Designing a minibinder against a Streptomyces sensor domain-containing protein

The target is a sensor domain-containing protein from Streptomyces.

Target sequence: MTLLVLSCAASGCTGEEPRERGRASLTSADLEDAVLAGEHSGFEVIPQREPLLEDMDVVTAAEPSCQPLADLRSARPEHQPTGTTWAALRSGHGPGGASIVLTSLAQGEAKAWMTELKAAVTACEDYSIASQRGWSDRAALVALPSVDVGDESLSFSATSHHTPGESQVTTIVRTGGSLAVYLTPPRGKQLPASLMKQQHEKLAAAGD

Starting binder: MSLIEEFMIEMNKIIADASPIERSVIKANLELDAKGKSEEEQKKIIKEYREFVLKLGKEIKEAREKNQ

Here is the predicted structure of the unmutated complex.
């Protein structure tokens, strides 16, 4: 007596739920170990041990719906970081260059900030910001196609009204509980997706 | 005080109104370019950076005047 059991293995009889990598909140020290270093995609990535300038200021958007954009440069963003680090990116020498800023946040906060940023990029085609220290800026903002890297991404160009034709591209990639913010120099082209993918993989591993 | 340190003080005043990220990138790049350079080479680097930051400071000032 032989029992034959035929199993249907058609494709997706079993599905794995998607798992978001890098969910842990990271400290500044964790991020310093996770930021890229050395040669990547034609750039030299140079981690910076000194923090961003100490007297960074509270930055406020004139329109409240644009505040998530202002928070990218503020000492007191609504979504408070658990850690931050940054690196300079160079493909030569001179005063201009690109940067990576890594920021880690409490559970759910990175995703919430990305949602707010995506709404702001569509709402804030021309927006004004002012710092508590007295500087101000007004910029035209143009949404760009996302780079299809990380858990989600957002890209836009911004041109200050005082430097027409000198646009800078910002790309923001979420990896679990962390954001990587890439900023080009004026007239800089968007950074290679391969570089951003490498950074995403390091952040994902650090947050596991 | 070194040539680079003296210039850093001057530069910080010229671009005080630039964004924190812009100031930090320019400072980091100056330190990288000047590392290991002779005094003569540092003077050439400082000349390049001074021209850049004076242009940036002027552009920021002009934008303030237009936005008022």
């Amino acid at each position: 007596m032989t029992l034959l059991v035929l199993s249907c293995a058609a494709s997706g009889c079993t599905g794995e739920e998607p798992r978001e990598r890098g969910r842990a909140s990271l400290t500044s020290a964790d991020l310093e170990d996770a930021v890229l270093a050395g040669e990547h995609s034609g750039f030299e990535v140079i981690p910076q041990r000194e923090p961003l300038l100490e007297d960074m200021d509270v930055v406020t958007a004139a329109e409240p719906s644009c505040q998530p954009l202002a928070d990218l440069r503020s000492a007191r963003p609504e979504h408070q970081p658990t850690g931050t680090t940054w690196a300079a990116l160079r493909s030569g020498h001179g005063p201009g260059g690109a940067s990576i800023v890594l920021t880690s946040l409490a559970q759910g906060e990175a995703k919430a900030w990305m949602t707010e940023l995506k709404a702001a990029v569509t709402a804030c085609e021309d927006y004004s910001i002012a710092s508590q220290r007295g500087w101000s800026d007004r910029a035209a903002l143009v949404a760009l196609p996302s780079v299809d890297v990380g858990d989600e991404s957002l890209s836009f160009s911004a041109t200050s009204h005082h430097t027409p034709g000198e646009s800078q591209v910002t790309t923001i990639v979420r990896t679990g509980g962390s954001l990587a913010v890439y900023l080009t120099p004026p007239r800089g082209k968007q950074l290679p997706a391969s570089l951003m993918k490498q950074q995403h993989e390091k952040l994902a591993a650090a947050g596991d | 005080m070194s040539l680079i340190e003296e210039f850093m003080i001057e530069m910080n005043k010229i671009i005080a109104d630039a964004s924190p990220i812009e100031r930090s990138v320019i400072k980091a790049n100056l330190e990288l370019d000047a590392k290991g350079k002779s005094e003569e080479e540092q003077k050439k680097i400082i000349k390049e950076y001074r021209e850049f930051v004076l242009k940036l400071g002027k552009e920021i000032k002009e934008a303030r005047e237009k936005n008022q």

Every structure and outcome here is a computed view of the interface, not a lab measurement.

Variant P20E, E22R, D33E, A63S is predicted to be strongly affinity-lowering. On binder helix 2, Glu20 pairs with target Arg133 but sits beside the like-charged Asp57, and Arg22 meets target Pro186. Binder Glu33 keeps the salt bridge to target Arg90, while binder Asn29 loses its hydrogen bond to that arginine. New hydrogen bonds from binder Ser63 to target His162 apparently do not compensate. The start remains the working design.

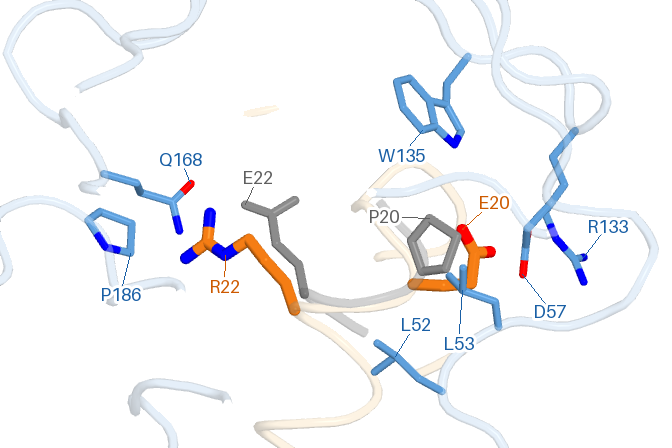
P20E and E22R, with old side chains gray, new ones orange, and target residues including Asp57, Arg133 and Pro186 blue. Each close-up shows one of several predicted models, with close polar atoms joined by dashes; the text follows the consensus of the predictions, so the two can differ.

Entry — D33N, F52I: a large predicted regression from the working design. Binder Asp33 gives up the charge that pairs with target Arg90, and Phe52 the ring that rests against target Pro95. The binder can no longer be placed reliably, and either swap could be responsible.

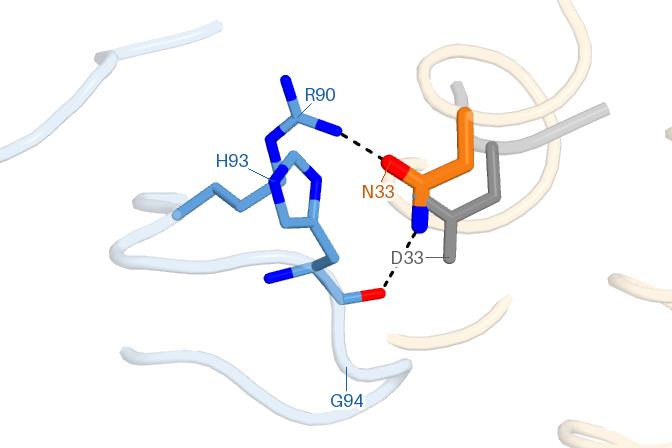
D33N with target Arg90, His93 and Gly94.

R23F is likely beneficial for predicted binding, relative to the working design. Arg23 on binder helix 2 lies near target Arg133, whereas Phe23 makes no lasting contact, so relief of charge repulsion is a plausible reason. Binder Ile21 also gains contact with target Arg73, binder Ser24 with target Leu52, and binder Asp33 hydrogen-bonds to target His93. R23F joins the working design.

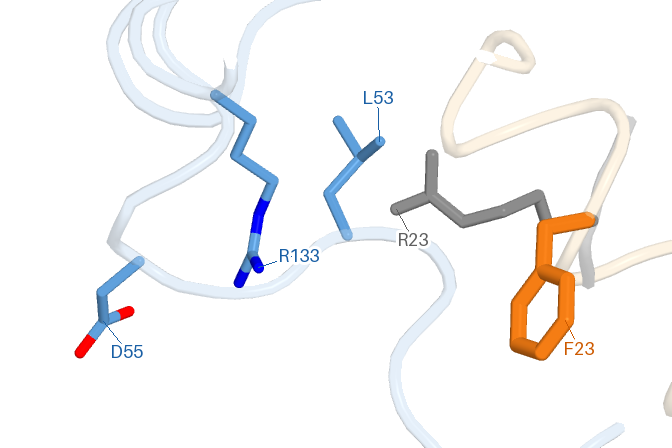
R23F with target Leu53, Asp55 and Arg133.

Variant S19P, P20D, L32H, A63S is modelled as affinity-preserving. Binder Asp20 gains a salt bridge to target Arg133 but lies near the acidic Asp57. Binder His32 trades leucine's contact with target Arg90 for a hydrogen bond to Glu44. Binder positions 19 and 63 still touch target Trp135 and His162, respectively. Gains and losses may cancel, and the swaps are not kept.

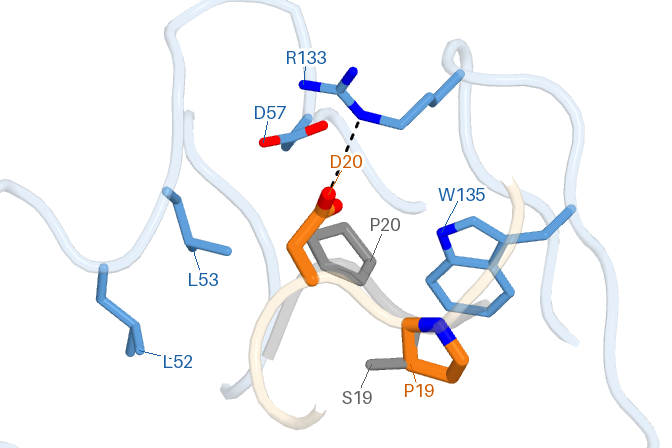
P20D and S19P with target Asp57, Arg133 and Trp135.

Entry — P20Y, S24F, V25I, A63L: a steep computed regression. All four side chains grow, and the binder shifts on the target. Its Tyr20 hydrogen-bonds to target Glu54 and Arg133, but its Phe24 cannot make serine's bond to the backbone of target Leu52. The added bulk may unseat helix 2.

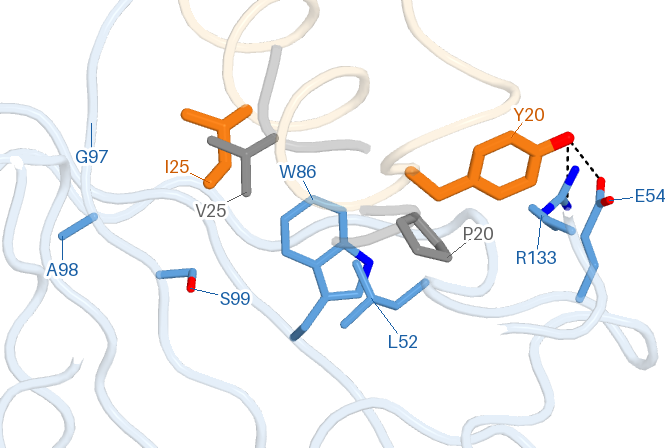
P20Y and V25I with target Glu54, Trp86, Gly97 and Arg133.

A18I, P20A, N29S and E59Y together are expected to be detrimental to binding. Binder Asn29 hydrogen-bonds to target Arg90 and the backbone of Pro95 and Gly96, and serine, probably too short, loses these bonds. Binder Ala20 also drops proline's contacts with target Leu53 and Trp135, although binder Tyr59 settles against target Thr163.

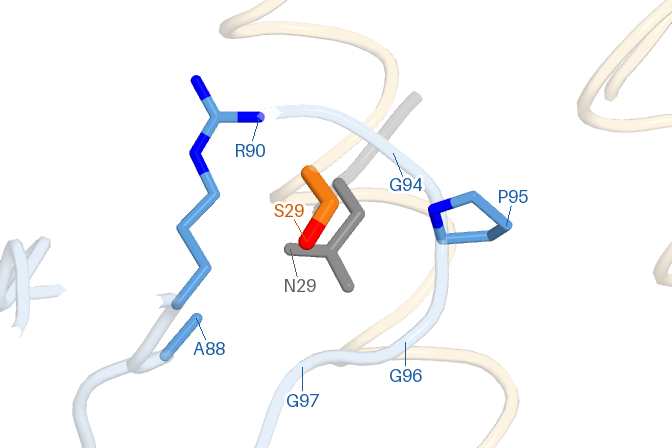
N29S with target Arg90, Pro95 and Gly96.

Variant S24L, I26H, E48F, K66Y is predicted to be sharply affinity-lowering. No dependable complex emerges, so the new contacts cannot be read. Among the replaced binder residues, only Ser24 has substantial target contacts, which makes its loss the leading suspect.

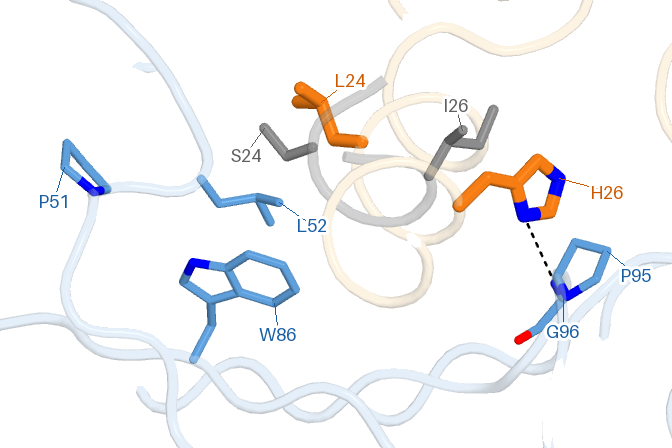
S24L and I26H with target Leu52, Trp86 and Pro95.

Entry — S24L, L32Y: a predicted regression from the working design. Binder Leu24 still touches target Leu52 and Trp86 but lacks the backbone hydrogen bond. Binder Tyr32 retains leucine's contacts with target Ile46 and Arg90 and adds Glu44, so position 24 looks the likelier cause.

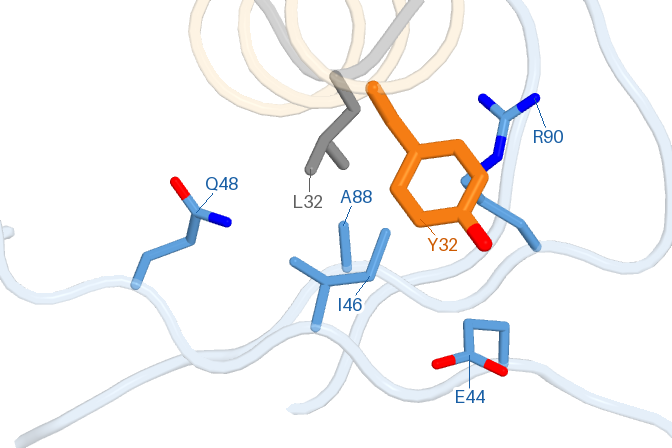
L32Y with target Glu44, Ile46 and Arg90.

V25S with A28W is likely very detrimental to predicted binding. In the working design, Val25 lies against target Trp86 and Gly97, and Ala28 against target Gln48 and Trp86. The variant has no trustworthy placement. Serine may give up useful nonpolar contact, and tryptophan may not fit where alanine does.

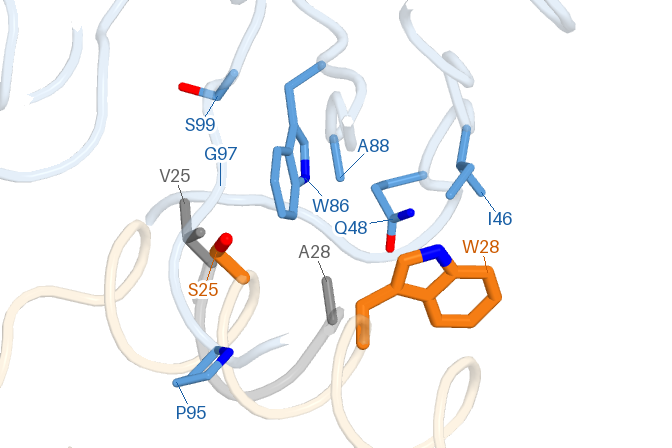
A28W and V25S with target Gln48, Trp86 and Gly97.

Variant N29Y, D33W, E48Q, F52L is computed to be strongly affinity-lowering. Large rings replace binder Asn29 and Asp33, the polar partners of target Arg90 and the loop after it, while binder position 52 loses its ring beside target Pro95. The binder's placement becomes uncertain, plausibly because that polar network is dismantled.

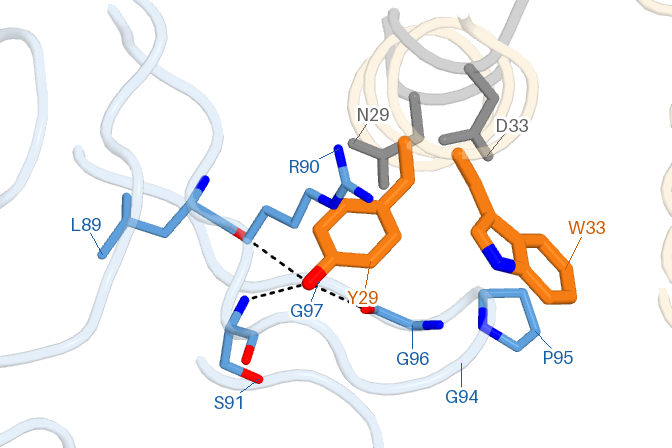
N29Y and D33W with target Arg90, Gly94, Pro95 and Gly96.

Entry — E31K, F52Y: essentially no predicted change from the working design. Binder Lys31 only grazes target Glu50, and Tyr52 on binder helix 3 rests on target Pro95 as phenylalanine does. Binder Pro20 loses contact with target Leu53. The working design stays as it is.

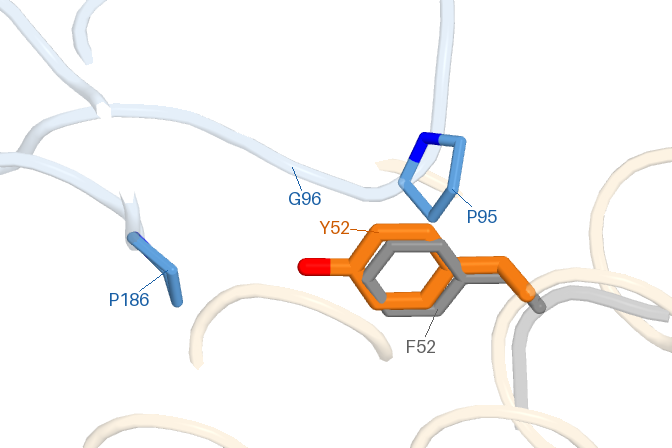
F52Y with target Pro95, Gly96 and Pro186.

A18L, I21E, N29F and A63S together are expected to weaken binding. Binder Glu21 forms a salt bridge with target Arg73 but leaves Leu52. Binder Phe29 reaches target Ile46 and Ala88 at the cost of asparagine's hydrogen bonds, and binder Ser24 loses its bond to target Leu52. The new contacts seem a poor exchange.

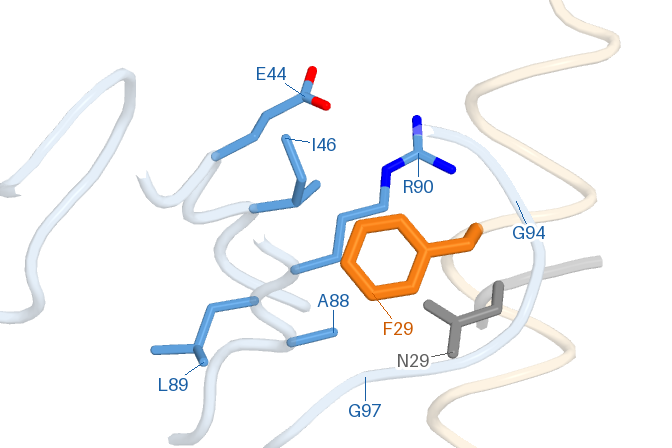
N29F with target Ile46, Ala88, Leu89 and Arg90.

Variant Y49S is modelled as affinity-lowering. Tyr49 on binder helix 3 hydrogen-bonds to the backbone of target Gly94 and covers Gly94 and Pro95, while serine merely brushes Pro95. This lone swap suggests that a hydroxyl is not enough without the ring's reach and surface.

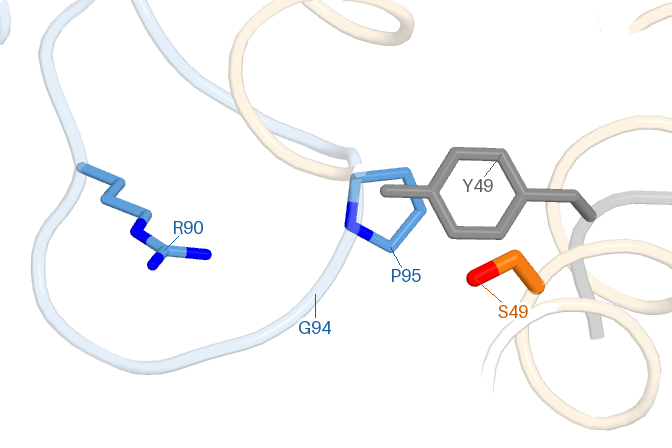
Y49S with target Arg90, Gly94 and Pro95.

Entry — V25M, D33L: a large predicted regression. Leucine cannot reproduce binder Asp33's salt bridge to target Arg90 or its hydrogen bonds to His93 and Gly94, and binder Met25 may crowd target Trp86. Without a reliable complex, both explanations remain inferences.

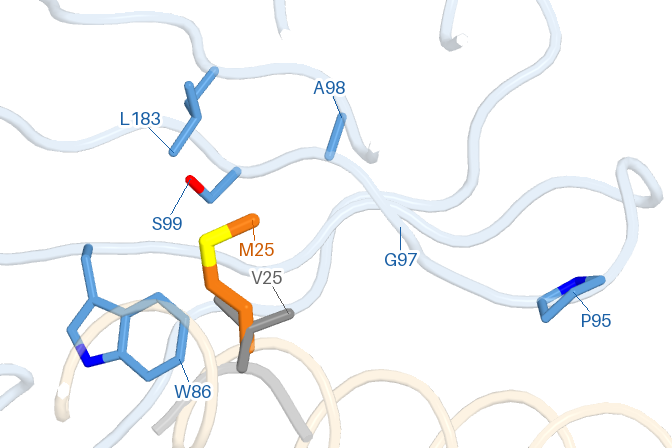
V25M with target Trp86, Gly97 and Leu183.

S24L alone is likely very detrimental to predicted binding. The hydrogen bond to the backbone of target Leu52 disappears, binder Ile21 leaves target Arg73, and binder Ala28 leaves target Gln48. This site appears to need a small polar side chain that lets the helix sit close. The contacts do not clearly explain the milder loss when L32Y accompanies it.

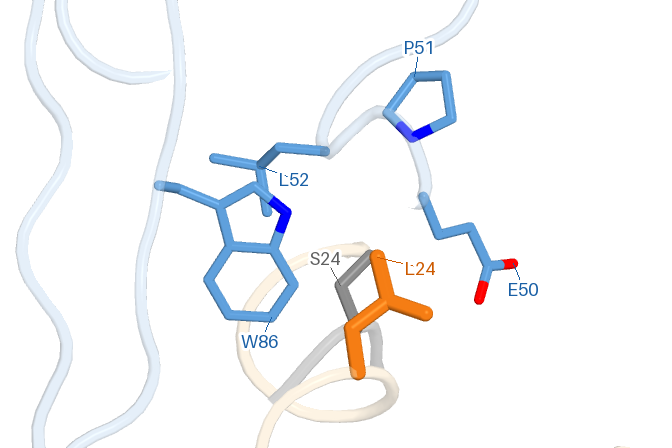
S24L with target Leu52 and Trp86.

Variant L32H, F52Y is predicted to be affinity-enhancing. Binder His32 leaves target Arg90, keeps Ile46 and hydrogen-bonds to Glu44, while binder Tyr52 extends from target Pro95 to Gly96. These gains may outweigh the lost bonds from binder Asn29 and Asp33 to target Arg90 and His93, respectively. Each swap also appears in an earlier neutral variant, so neither earns the credit alone. Both enter the working design.

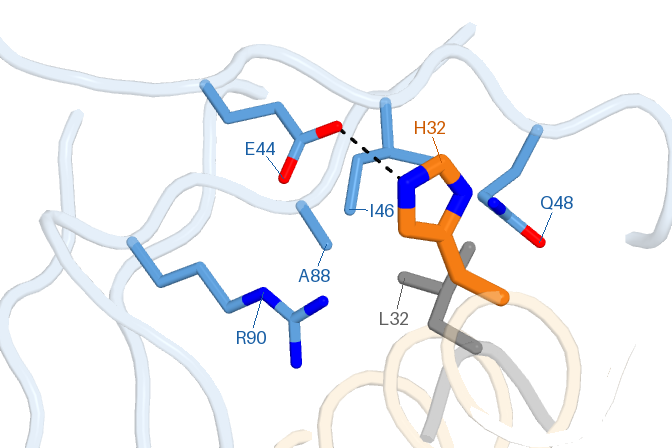
L32H with target Glu44, Ile46 and Arg90.

Entry — F7E, A18V, F23R, I60V: a predicted improvement on the working design. The restored binder Arg23 is still near target Arg133 but now forms a salt bridge with Asp57, which may offset the repulsion. Binder Glu7 and Val60 make no lasting target contact, and Val18 only skims target Trp135. Binder Ser19 and Pro20 gain contact with that tryptophan, and binder Arg64 bonds to the backbone of target Ser136. No swap's share can be isolated, and all four are kept.

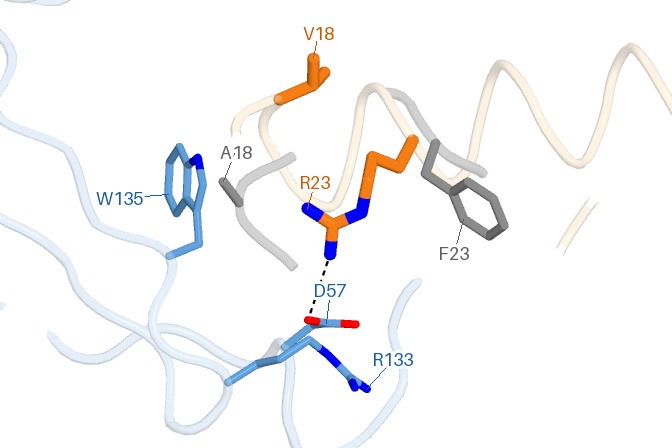
F23R and A18V with target Asp57, Arg133 and Trp135.

This last variant is the best design, differing from the start by F7E, A18V, L32H, F52Y and I60V. It is predicted to bind far better than the start, with a confidently modelled interface.

Final binder: MSLIEEEMIEMNKIIADVSPIERSVIKANLEHDAKGKSEEEQKKIIKEYREYVLKLGKEVKEAREKNQ

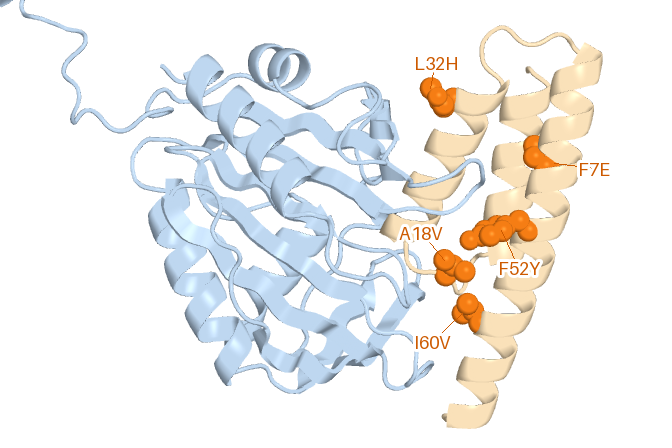
The final complex, with the target pale blue, the binder pale orange and side chains that differ from the start as orange spheres.

The predictions favor an interface carried by binder helix 2. Its early part offers nonpolar Pro20 to target Trp135 and Ile21 to target Leu52 and Leu183. Its middle stays compact around target Trp86 and Gly97, with binder Val25, Ala28 and especially Ser24, which bonds to the target backbone. Its later part is polar: binder Asn29 bonds to the backbone of target Pro95 and Gly96, binder His32 to target Glu44, and binder Asp33 pairs with target Arg90. From helix 3, binder Tyr49 and an aromatic ring at 52 cover target Pro95. Arginine at binder position 23 seems acceptable when it reaches target Asp57.

The clearest predicted penalties come from leucine at binder position 24 and serine at 49. Combined swaps also argue, less directly, against replacing binder Asn29 or Asp33, adding bulk at 28, or departing from valine at 25. Extra contacts tend not to repay the loss of hydrogen bonds to this target's backbone.